The target was a 2OG-Fe(II) oxygenase from Rheinheimera.

Target sequence: MHSTPYHWPTSDNWLDSLSTPFYQQGYVVLPQALPADLCWALYQDVQQQPLTPAGVGRSGQHQLNNEVRRDQTLWLSEQNPVQQAYLARMAELQQWMNRRFFLGLVDFEAHYARYQQGDFYRTHLDAFAGRSNRVLSSVCYLNDCDSGGELVIYDGQQQQLEVVQPKAGTLVLFESCRFPHEVKAADSPRFSIAGWFRHNTSIQGLIDPSR

Starting binder sequence: SILTGLRRAREFGEPESADFLIKYLIRMGSDEATYAQLRDEFPDELAAVDEADLTPAELARYRAIKAR

Co-folded model of the target and the binder:
Amino acid sequence: MHSTPYHWPTSDNWLDSLSTPFYQQGYVVLPQALPADLCWALYQDVQQQPLTPAGVGRSGQHQLNNEVRRDQTLWLSEQNPVQQAYLARMAELQQWMNRRFFLGLVDFEAHYARYQQGDFYRTHLDAFAGRSNRVLSSVCYLNDCDSGGELVIYDGQQQQLEVVQPKAGTLVLFESCRFPHEVKAADSPRFSIAGWFRHNTSIQGLIDPSR
Amino acid sequence: SILTGLRRAREFGEPESADFLIKYLIRMGSDEATYAQLRDEFPDELAAVDEADLTPAELARYRAIKAR
Repeated sequence: MHSTPYHWPTSDNWLDSLSTPFYQQGYVVLPQALPADLCWALYQDVQQQPLTPAGVGRSGQHQLNNEVRRDQTLWLSEQNPVQQAYLARMAELQQWMNRRFFLGLVDFEAHYARYQQGDFYRTHLDAFAGRSNRVLSSVCYLNDCDSGGELVIYDGQQQQLEVVQPKAGTLVLFESCRFPHEVKAADSPRFSIAGWFRHNTSIQGLIDPSR
Repeated sequence: SILTGLRRAREFGEPESADFLIKYLIRMGSDEATYAQLRDEFPDELAAVDEADLTPAELARYRAIKAR
């Protein structure tokens, strides 16, 4: 297996089209953002990976709690060629976000997420103000689900802003500290990649180390 | 740093990016030295933040930043 060079369309039109809605809303939903062949390759790869139940909490407080989340995960590795292709594509997006918004993002980490029938993730925030170095959250869907497994994005008043149905290749980006969100119970297996763009490791004396 | 990003946004005439970065500092929180620099170096940008864009918790932090 060799790495296929997958690049965001470098035309200013596609990347510019994300910047206005992202600036205005703090999140954006981008259908068909992942090339179909990369999406298919990742979907095939995830079937071969030893995913394990995901924990909750951060920094040495990672614990399994299946009343809060029931997905299985595996962190992506640059040693796996198709996973590296995804990470490289997201590194290009990181560079563009830094140029457009001057965010100073320094890295990106991501894991596969599998939700089997009945699996869910209750409403949560990916980063708490003053307690995390996560800046932007991403979700990229690897397969279609006709029902169940939706990502629901809320505002700070718990009002529903968006319901994102799993469609292969859809990329969702949102500010990690701003939007509570949940994954509704899956009706069929739902595969995705969840990832986070981060800035340096010091936030008011708190560190949210990678993995 | 985010302050470095603010200086670059001003240098390149990118007011949307500056506005985004100021709101980011309000939302994520930062140390007092950063907020003091924000008040001193970017007073007009800080004052221009639309309070309607902030949750009640973020708004309280914004007002505290400005009051110092």

All structures and effects on binding described here came from structure prediction, and are best read as plausible estimates rather than measurements.

## Variant 1: Arg8→Gln

In the starting design, the first parent, Arg8 lay in the binder's first helix and packed against Phe102 in a target loop. Arg8→Gln was predicted to destabilize the complex. The variant could not be placed on the target with confidence, so its contacts were unknown. The long aliphatic stem of arginine may have covered the aromatic ring better than a shorter side chain could.

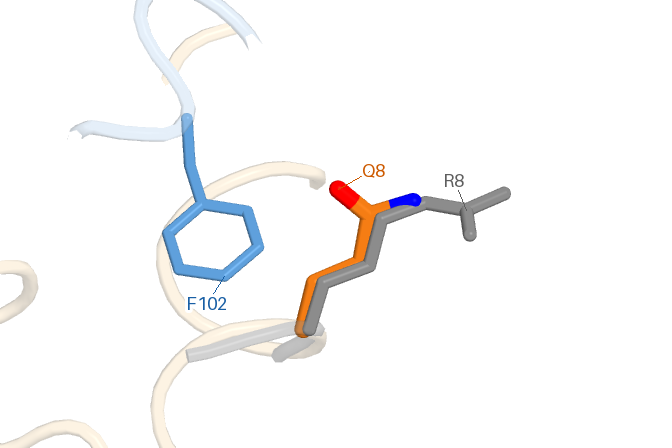
Arg8→Gln beside target Phe102, with the old side chain in gray, the new one in orange and target residues in blue. The close-ups each come from a single predicted structure, whose polar contacts are dashed; the text goes by what most predictions agree on, which may be fewer bonds.

## Variant 2: Leu21→Arg

Leu21, in the binder's second helix, rested on target Phe102 and Leu103. Replacing it with arginine was predicted to destabilize the complex, and no reliable binding mode emerged. The substitution probably brought a charge into a hydrophobic contact, where it would be costly to bury.

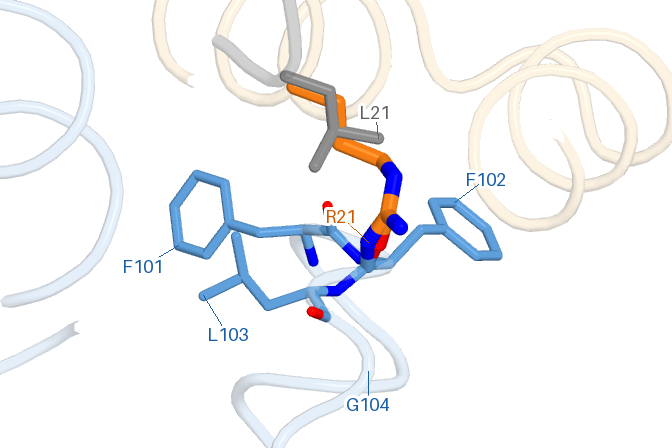
Leu21→Arg near target Phe101, Phe102, Leu103 and Gly104.

## Variant 3: Ser17→Tyr

Ser17, also in the binder's second helix, hydrogen-bonded to target Arg100, including its backbone, and packed against Phe101 and Phe102. The predicted effect of Ser17→Tyr was destabilizing. The binder's position became uncertain, perhaps because a large ring could not fit where serine had sat so close to the target backbone.

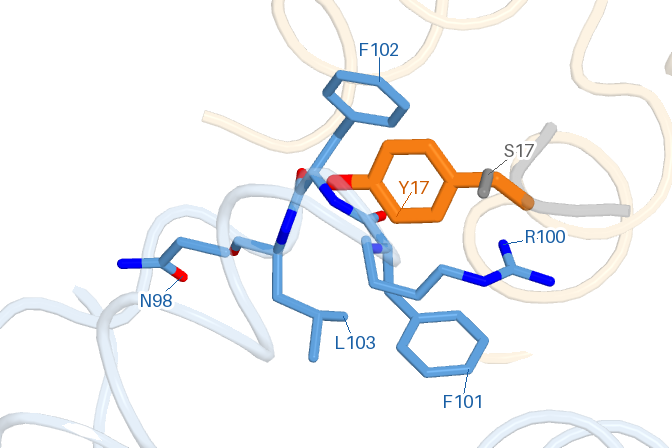
Ser17→Tyr overlaid on the parent's pose, near target Arg100, Phe101 and Phe102.

## Variant 4: Glu14→Arg

Glu14, in the loop between the binder's first two helices, packed on target Phe102. Glu14→Arg was predicted to stabilize the complex, and this variant became the parent.

Arg14 kept the Phe102 contact and added a hydrogen bond to the backbone of target Arg100, despite the proximity of the two positive charges. Binder Ser17 lost its packing on Phe102. A long side chain that could lie against the ring without carrying a negative charge may have suited this site.

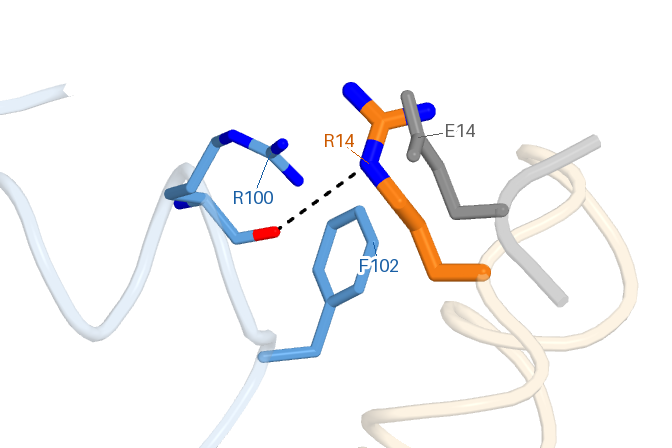
Glu14→Arg with target Arg100 and Phe102.

## Variant 5: Phe20→Tyr

Phe20, in the binder's second helix, packed against target Phe22, Leu103, Val135, Leu136 and Glu175. The added hydroxyl of Phe20→Tyr was predicted to destabilize the complex, and the parent was retained.

Tyr20 hydrogen-bonded to Glu175 and reached target Tyr23 and Phe101, but left Val135 and Leu136. Binder Ala9 and Ser17 gained packing on Phe102, and Asp19 a hydrogen bond to Tyr23. However, Ser17 lost its packing and backbone hydrogen bond with Phe101, and binder Arg27 lost its salt bridge to Glu175. In this background, the losses apparently outweighed the gains.

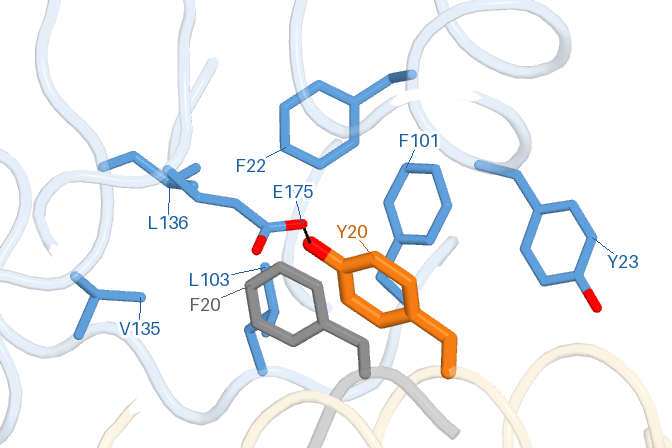
Phe20→Tyr among target Phe22, Tyr23, Phe101, Leu103, Val135, Leu136 and Glu175.

## Variant 6: Glu16→Tyr + Asp31→Val

Glu16, in the binder's second helix, packed on target Tyr23, whereas Asp31, in a binder loop, made no consistent target contact. Together, the substitutions were predicted to destabilize the complex strongly, leaving no dependable pose. Tyr16 may have crowded the interface, or Val31 may have disturbed the binder's own loop; the two effects could not be separated.

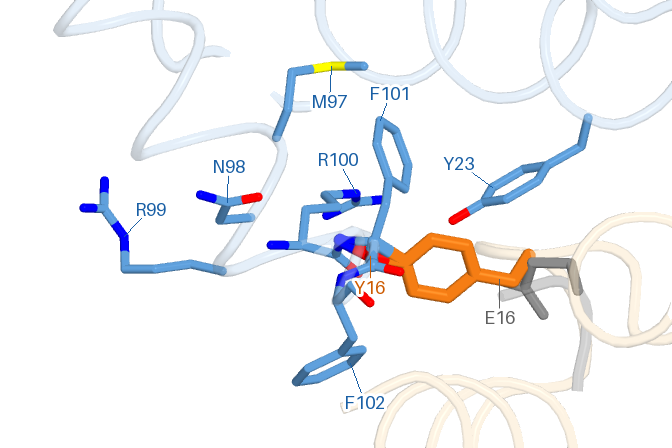
The Glu16→Tyr substitution near target Tyr23 and the segment from Met97 to Phe102.

## Variant 7: Ser17→Pro + Phe20→Tyr

In the parent, binder Ser17 packed on target Phe101 and hydrogen-bonded to its backbone, while Phe20 touched target Phe22, Leu103, Val135, Leu136 and Glu175. The pair was predicted to stabilize the complex greatly, and both substitutions were carried forward.

The binder shifted on the target. Pro17 packed against Phe101 and Phe102, and Tyr20 against Phe22, Tyr23, Phe101 and Leu103, with a hydrogen bond to Glu175. Binder Ala9 and Leu21 gained contact with Phe102, and Asp19 hydrogen-bonded to Tyr23. Binder Arg14 lost its hydrogen bond to Arg100, and Arg27 its contacts with Glu175 and Cys177.

Because Phe20→Tyr alone had been unfavorable, the improvement depended on proline, alone or in concert with tyrosine. Proline is well tolerated near the start of a helix, and its compact, rigid ring probably fitted closely against the target phenylalanines.

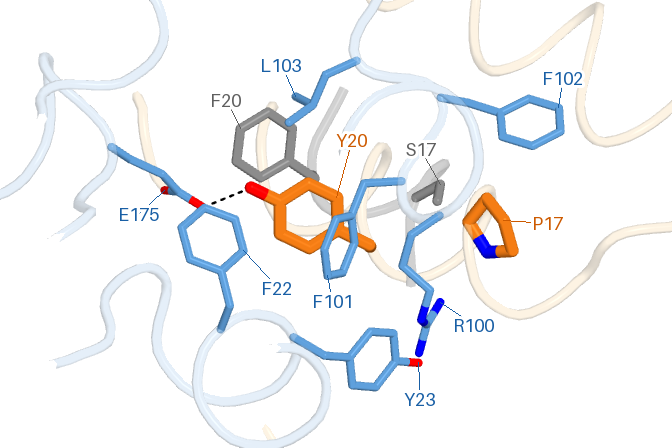
Ser17→Pro + Phe20→Tyr with target Phe22, Tyr23, Arg100, Phe101, Phe102, Leu103 and Glu175.

## Variant 8: Pro17→Ile

Binder Pro17 lay against target Phe101 and Phe102. A large destabilization was predicted for Pro17→Ile.

Ile17 touched the same rings, but the binder lost the salt bridge from Glu16 to Arg100, the hydrogen bond from Asp19 to Tyr23 and the packing of Tyr20 on Leu103. New contacts, from Tyr20 to Glu175 and between the backbones of binder Met28 and target Gly130, did not compensate. Hydrophobicity alone thus seemed insufficient, and the branched side chain may have displaced the helix.

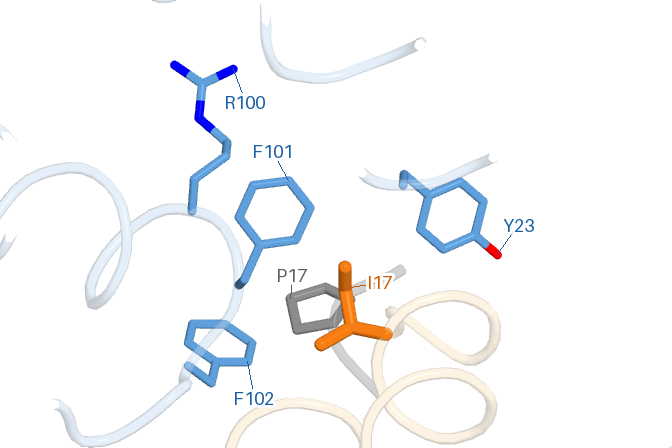
Pro17→Ile near target Tyr23, Arg100, Phe101 and Phe102.

## Variant 9: Arg14→Asn

Arg14, in the binder loop, packed on target Phe102, with its charge close to that of target Arg100. Arg14→Asn was predicted to destabilize the complex. Asn14 made no persistent contact with the target. It was probably too short to reach the ring, a loss that relief of charge repulsion did not offset.

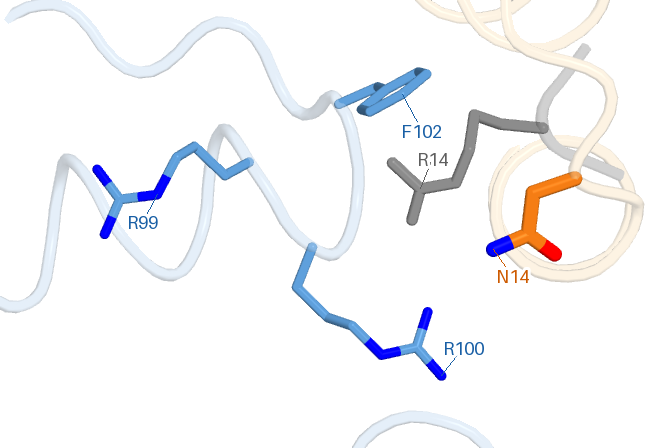
Arg14→Asn near target Arg99, Arg100 and Phe102.

## Variant 10: Met28→Ser

Met28, late in the binder's second helix, packed against Ala129 and Cys177 in target loops. Met28→Ser was predicted to stabilize the complex and was incorporated into the parent.

Ser28 only grazed those residues, but binder Tyr24, one helical turn away, now packed on Cys177. Removing bulk may have allowed this part of the helix to settle more comfortably against the target.

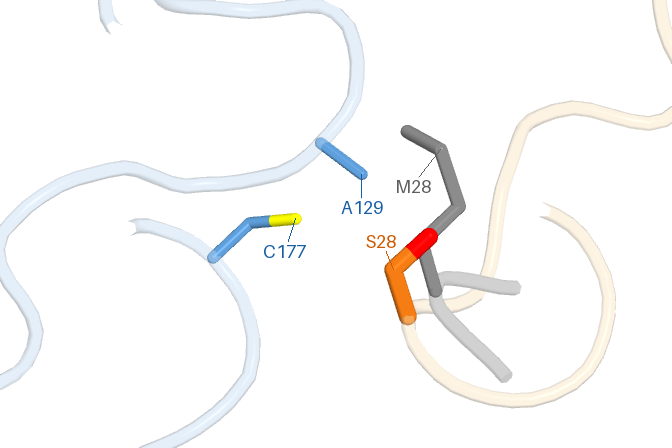
Met28→Ser beside target Ala129 and Cys177.

## Variant 11: Ile2→Tyr + Arg27→Gln

Ile2, in the binder's first helix, made marginal contact with target Leu103 and His199. Arg27, in the second, packed on target Arg178 despite their like charges. The double substitution was predicted to destabilize the complex.

Tyr2 packed on Leu103, Val135 and His199, and Gln27 added a hydrogen bond to Arg178 while still packing against it. Binder Tyr24 gained a hydrogen bond to the Val135 backbone but lost its packing on Leu103 and Cys177. Displacement of Tyr24 may have cost more than the new contacts supplied, although neither substitution could be blamed individually.

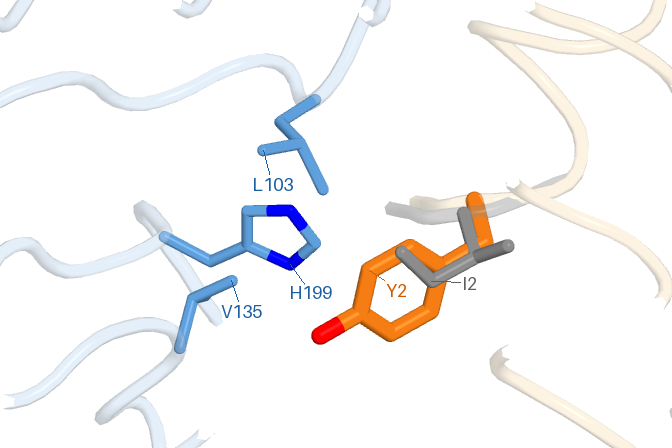
The Ile2→Tyr substitution with target Leu103, Val135 and His199.

## Variant 12: Glu58→Arg

Glu58, in the binder's fifth helix, formed a salt bridge with target Arg178. Reversing its charge with Glu58→Arg was predicted to destabilize the complex severely, and the binder no longer docked convincingly. Attraction had presumably become repulsion, in a region where binder Arg27 already placed a positive charge beside Arg178.

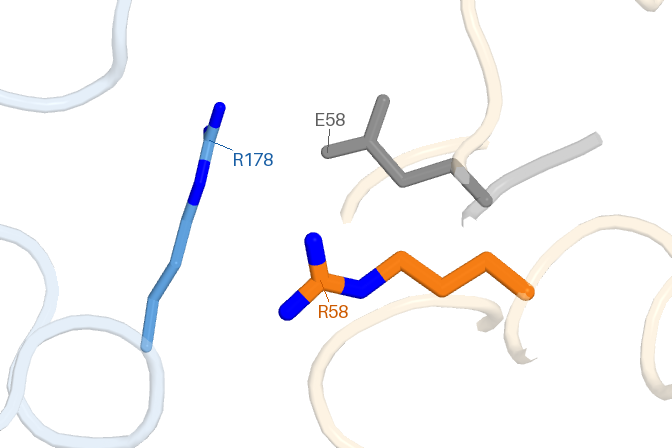
Glu58→Arg near target Arg178.

## Variant 13: Pro17→Ser

Pro17→Ser restored the starting residue where the binder's proline had packed on target Phe101 and Phe102. The reversion was predicted to destabilize the complex.

Ser17 hydrogen-bonded to the Arg100 backbone and touched Phe102, but not Phe101. Farther away, binder Tyr24 lost contact with Cys177, and the salt bridge from Glu58 to Arg178 disappeared. This comparison isolated the benefit of proline, whose shape and rigidity appeared to be worth more than the hydrogen bond.

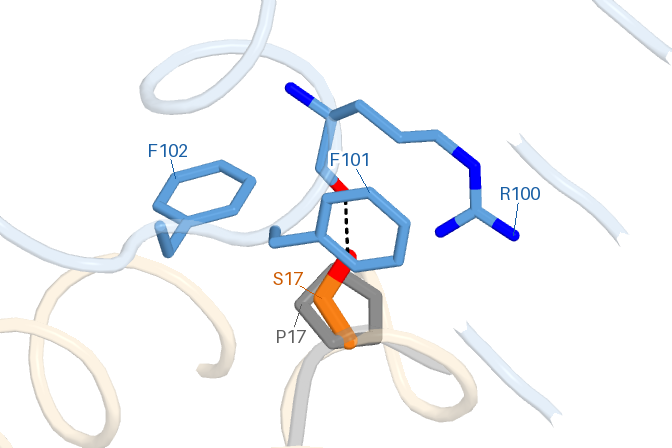
Pro17→Ser with target Arg100, Phe101 and Phe102.

## Variant 14: Ala9→Asn

Ala9, in the binder's first helix, packed against target Phe102. For Ala9→Asn, the prediction was a strongly destabilized complex with no well-defined pose. A larger, polar side chain probably fitted poorly against the ring, and asparagine also favors helices less than alanine does.

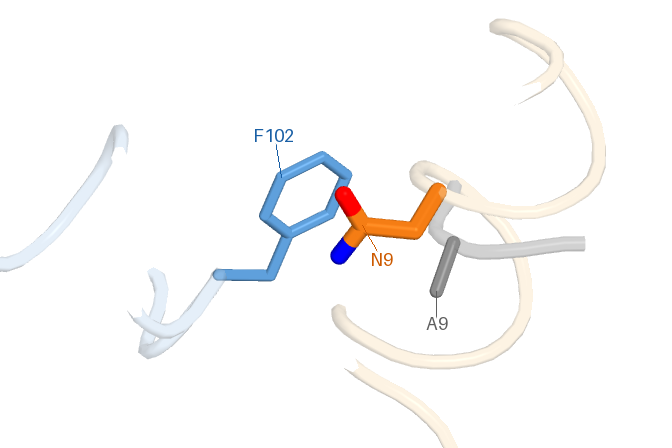
Ala9→Asn overlaid on the parent's pose, beside target Phe102.

## Variant 15: Arg14→Gln

Binder Arg14 still rested on target Phe102 in the parent. Arg14→Gln was predicted to leave the stability of the complex essentially unchanged, and arginine was kept.

Gln14 preserved the Phe102 contact, although binder Tyr24 lost its packing on Leu103. Taken with the poorer results for asparagine and glutamate, this suggested that position 14 needed sufficient reach and no negative charge, while a positive charge was dispensable.

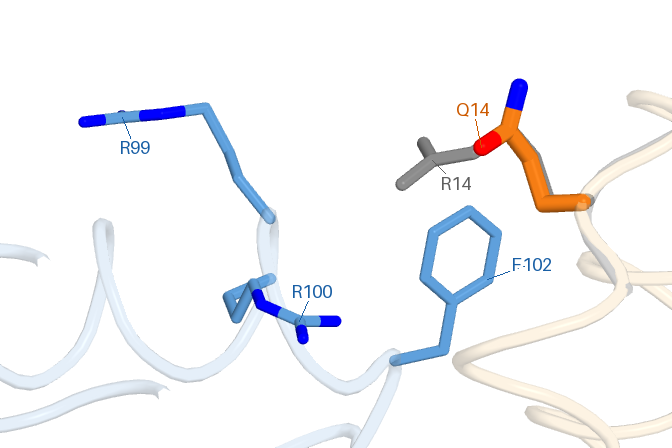
Arg14→Gln near target Arg99, Arg100 and Phe102.

## Variant 16: Gly5→Phe

Gly5, in the binder's first helix, lightly brushed target Phe102. Gly5→Phe was predicted to destabilize the complex markedly, and no trustworthy pose was obtained. The absence of a side chain may have left room for the target loop, which a phenyl ring would have obstructed.

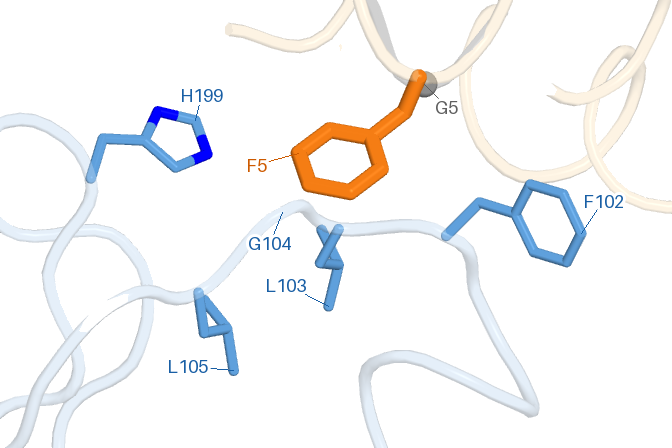
Gly5→Phe overlaid on the parent's pose, near target Phe102, Leu103, Gly104, Leu105 and His199.

## Variant 17: Arg8→Ala + Pro17→Asp

Binder Arg8 packed on target Phe102, and Pro17 on both Phe101 and Phe102. This combination was predicted to be highly destabilizing, and the binding mode was left unresolved. Alanine probably removed cover from Phe102, while aspartate would have set a charge against the aromatic rings. Both positions had been sensitive to single substitutions, so either change could have contributed.

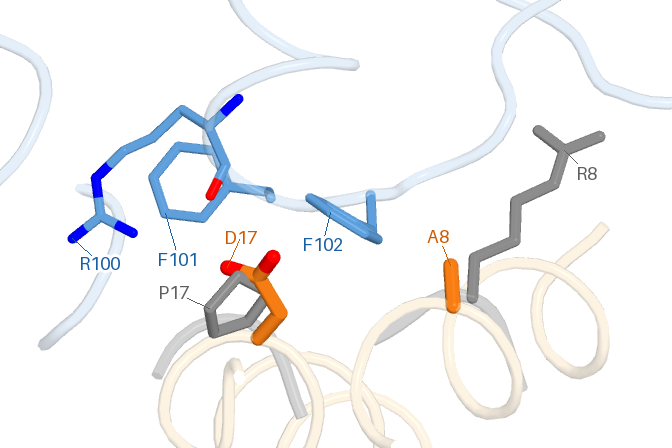
Arg8→Ala + Pro17→Asp overlaid on the parent's pose, with target Arg100, Phe101 and Phe102.

## Variant 18: Ser28→Phe

Binder Ser28 made only slight contact with target Ala129 and Cys177. Ser28→Phe was predicted to destabilize the complex substantially, with no credible placement of the binder. As serine had also outperformed methionine, this site probably had little room for a large side chain.

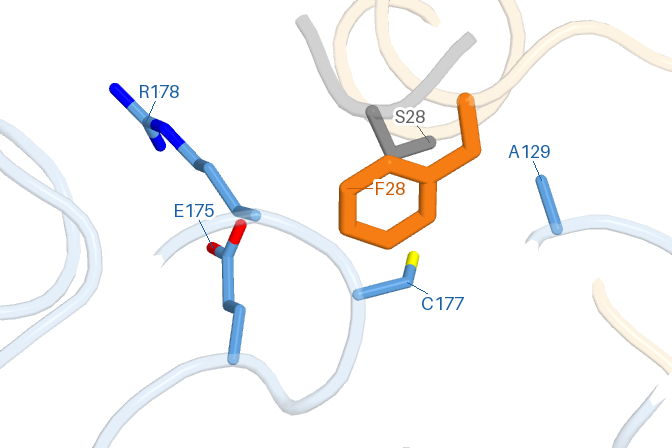
Ser28→Phe near target Ala129, Glu175, Cys177 and Arg178.

## Final design and target preferences

The best design was variant 10, which carried Glu14→Arg + Ser17→Pro + Phe20→Tyr + Met28→Ser. Its interface was modelled with confidence, and its complex was predicted to be far more stable than that of the starting design.

Final binder sequence: SILTGLRRAREFGRPEPADYLIKYLIRSGSDEATYAQLRDEFPDELAAVDEADLTPAELARYRAIKAR

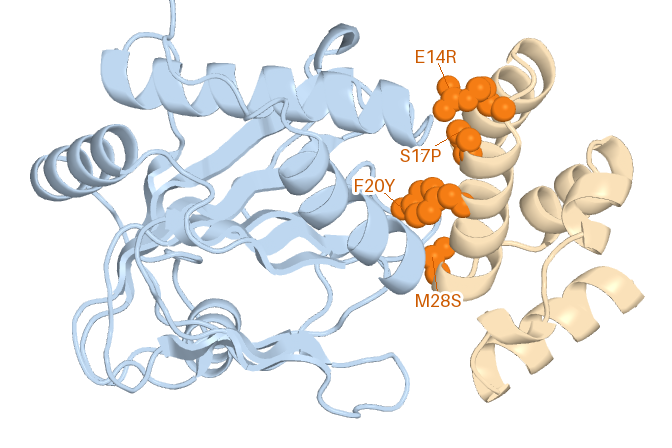
The final complex, with the target in pale blue, the binder in pale orange and side chains that differ from the start as orange spheres.

The predictions favored a close enclosure of target Phe102 by binder Arg8, Ala9, Phe12, Arg14, Pro17 and Leu21. The preferred side chains were long at positions 8 and 14, small at 5 and 9, and hydrophobic at 21. Arginine and glutamine served about equally at 14, and proline was the best residue tried at 17.

Along the second helix, binder Tyr20 packed on target Phe22, Tyr23, Phe101 and Leu103 and hydrogen-bonded to Glu175, although it was retained only alongside Pro17 and never shown to help by itself. Binder Tyr24, which was not varied, covered target Leu103, Val135, Glu175 and Cys177, and a small residue was favored beside it at position 28. Polar contacts linked binder Glu16 to target Arg100, Asp19 to Tyr23, and Glu58 to Arg178.

The predictions disfavored added bulk at binder positions 5, 9, 17 and 28, shortening at 8, a side chain as short as asparagine at 14, and positive charge at 21 or 58. Overall, they favored a snug fit around the target's aromatic residues over the addition of individual hydrogen bonds.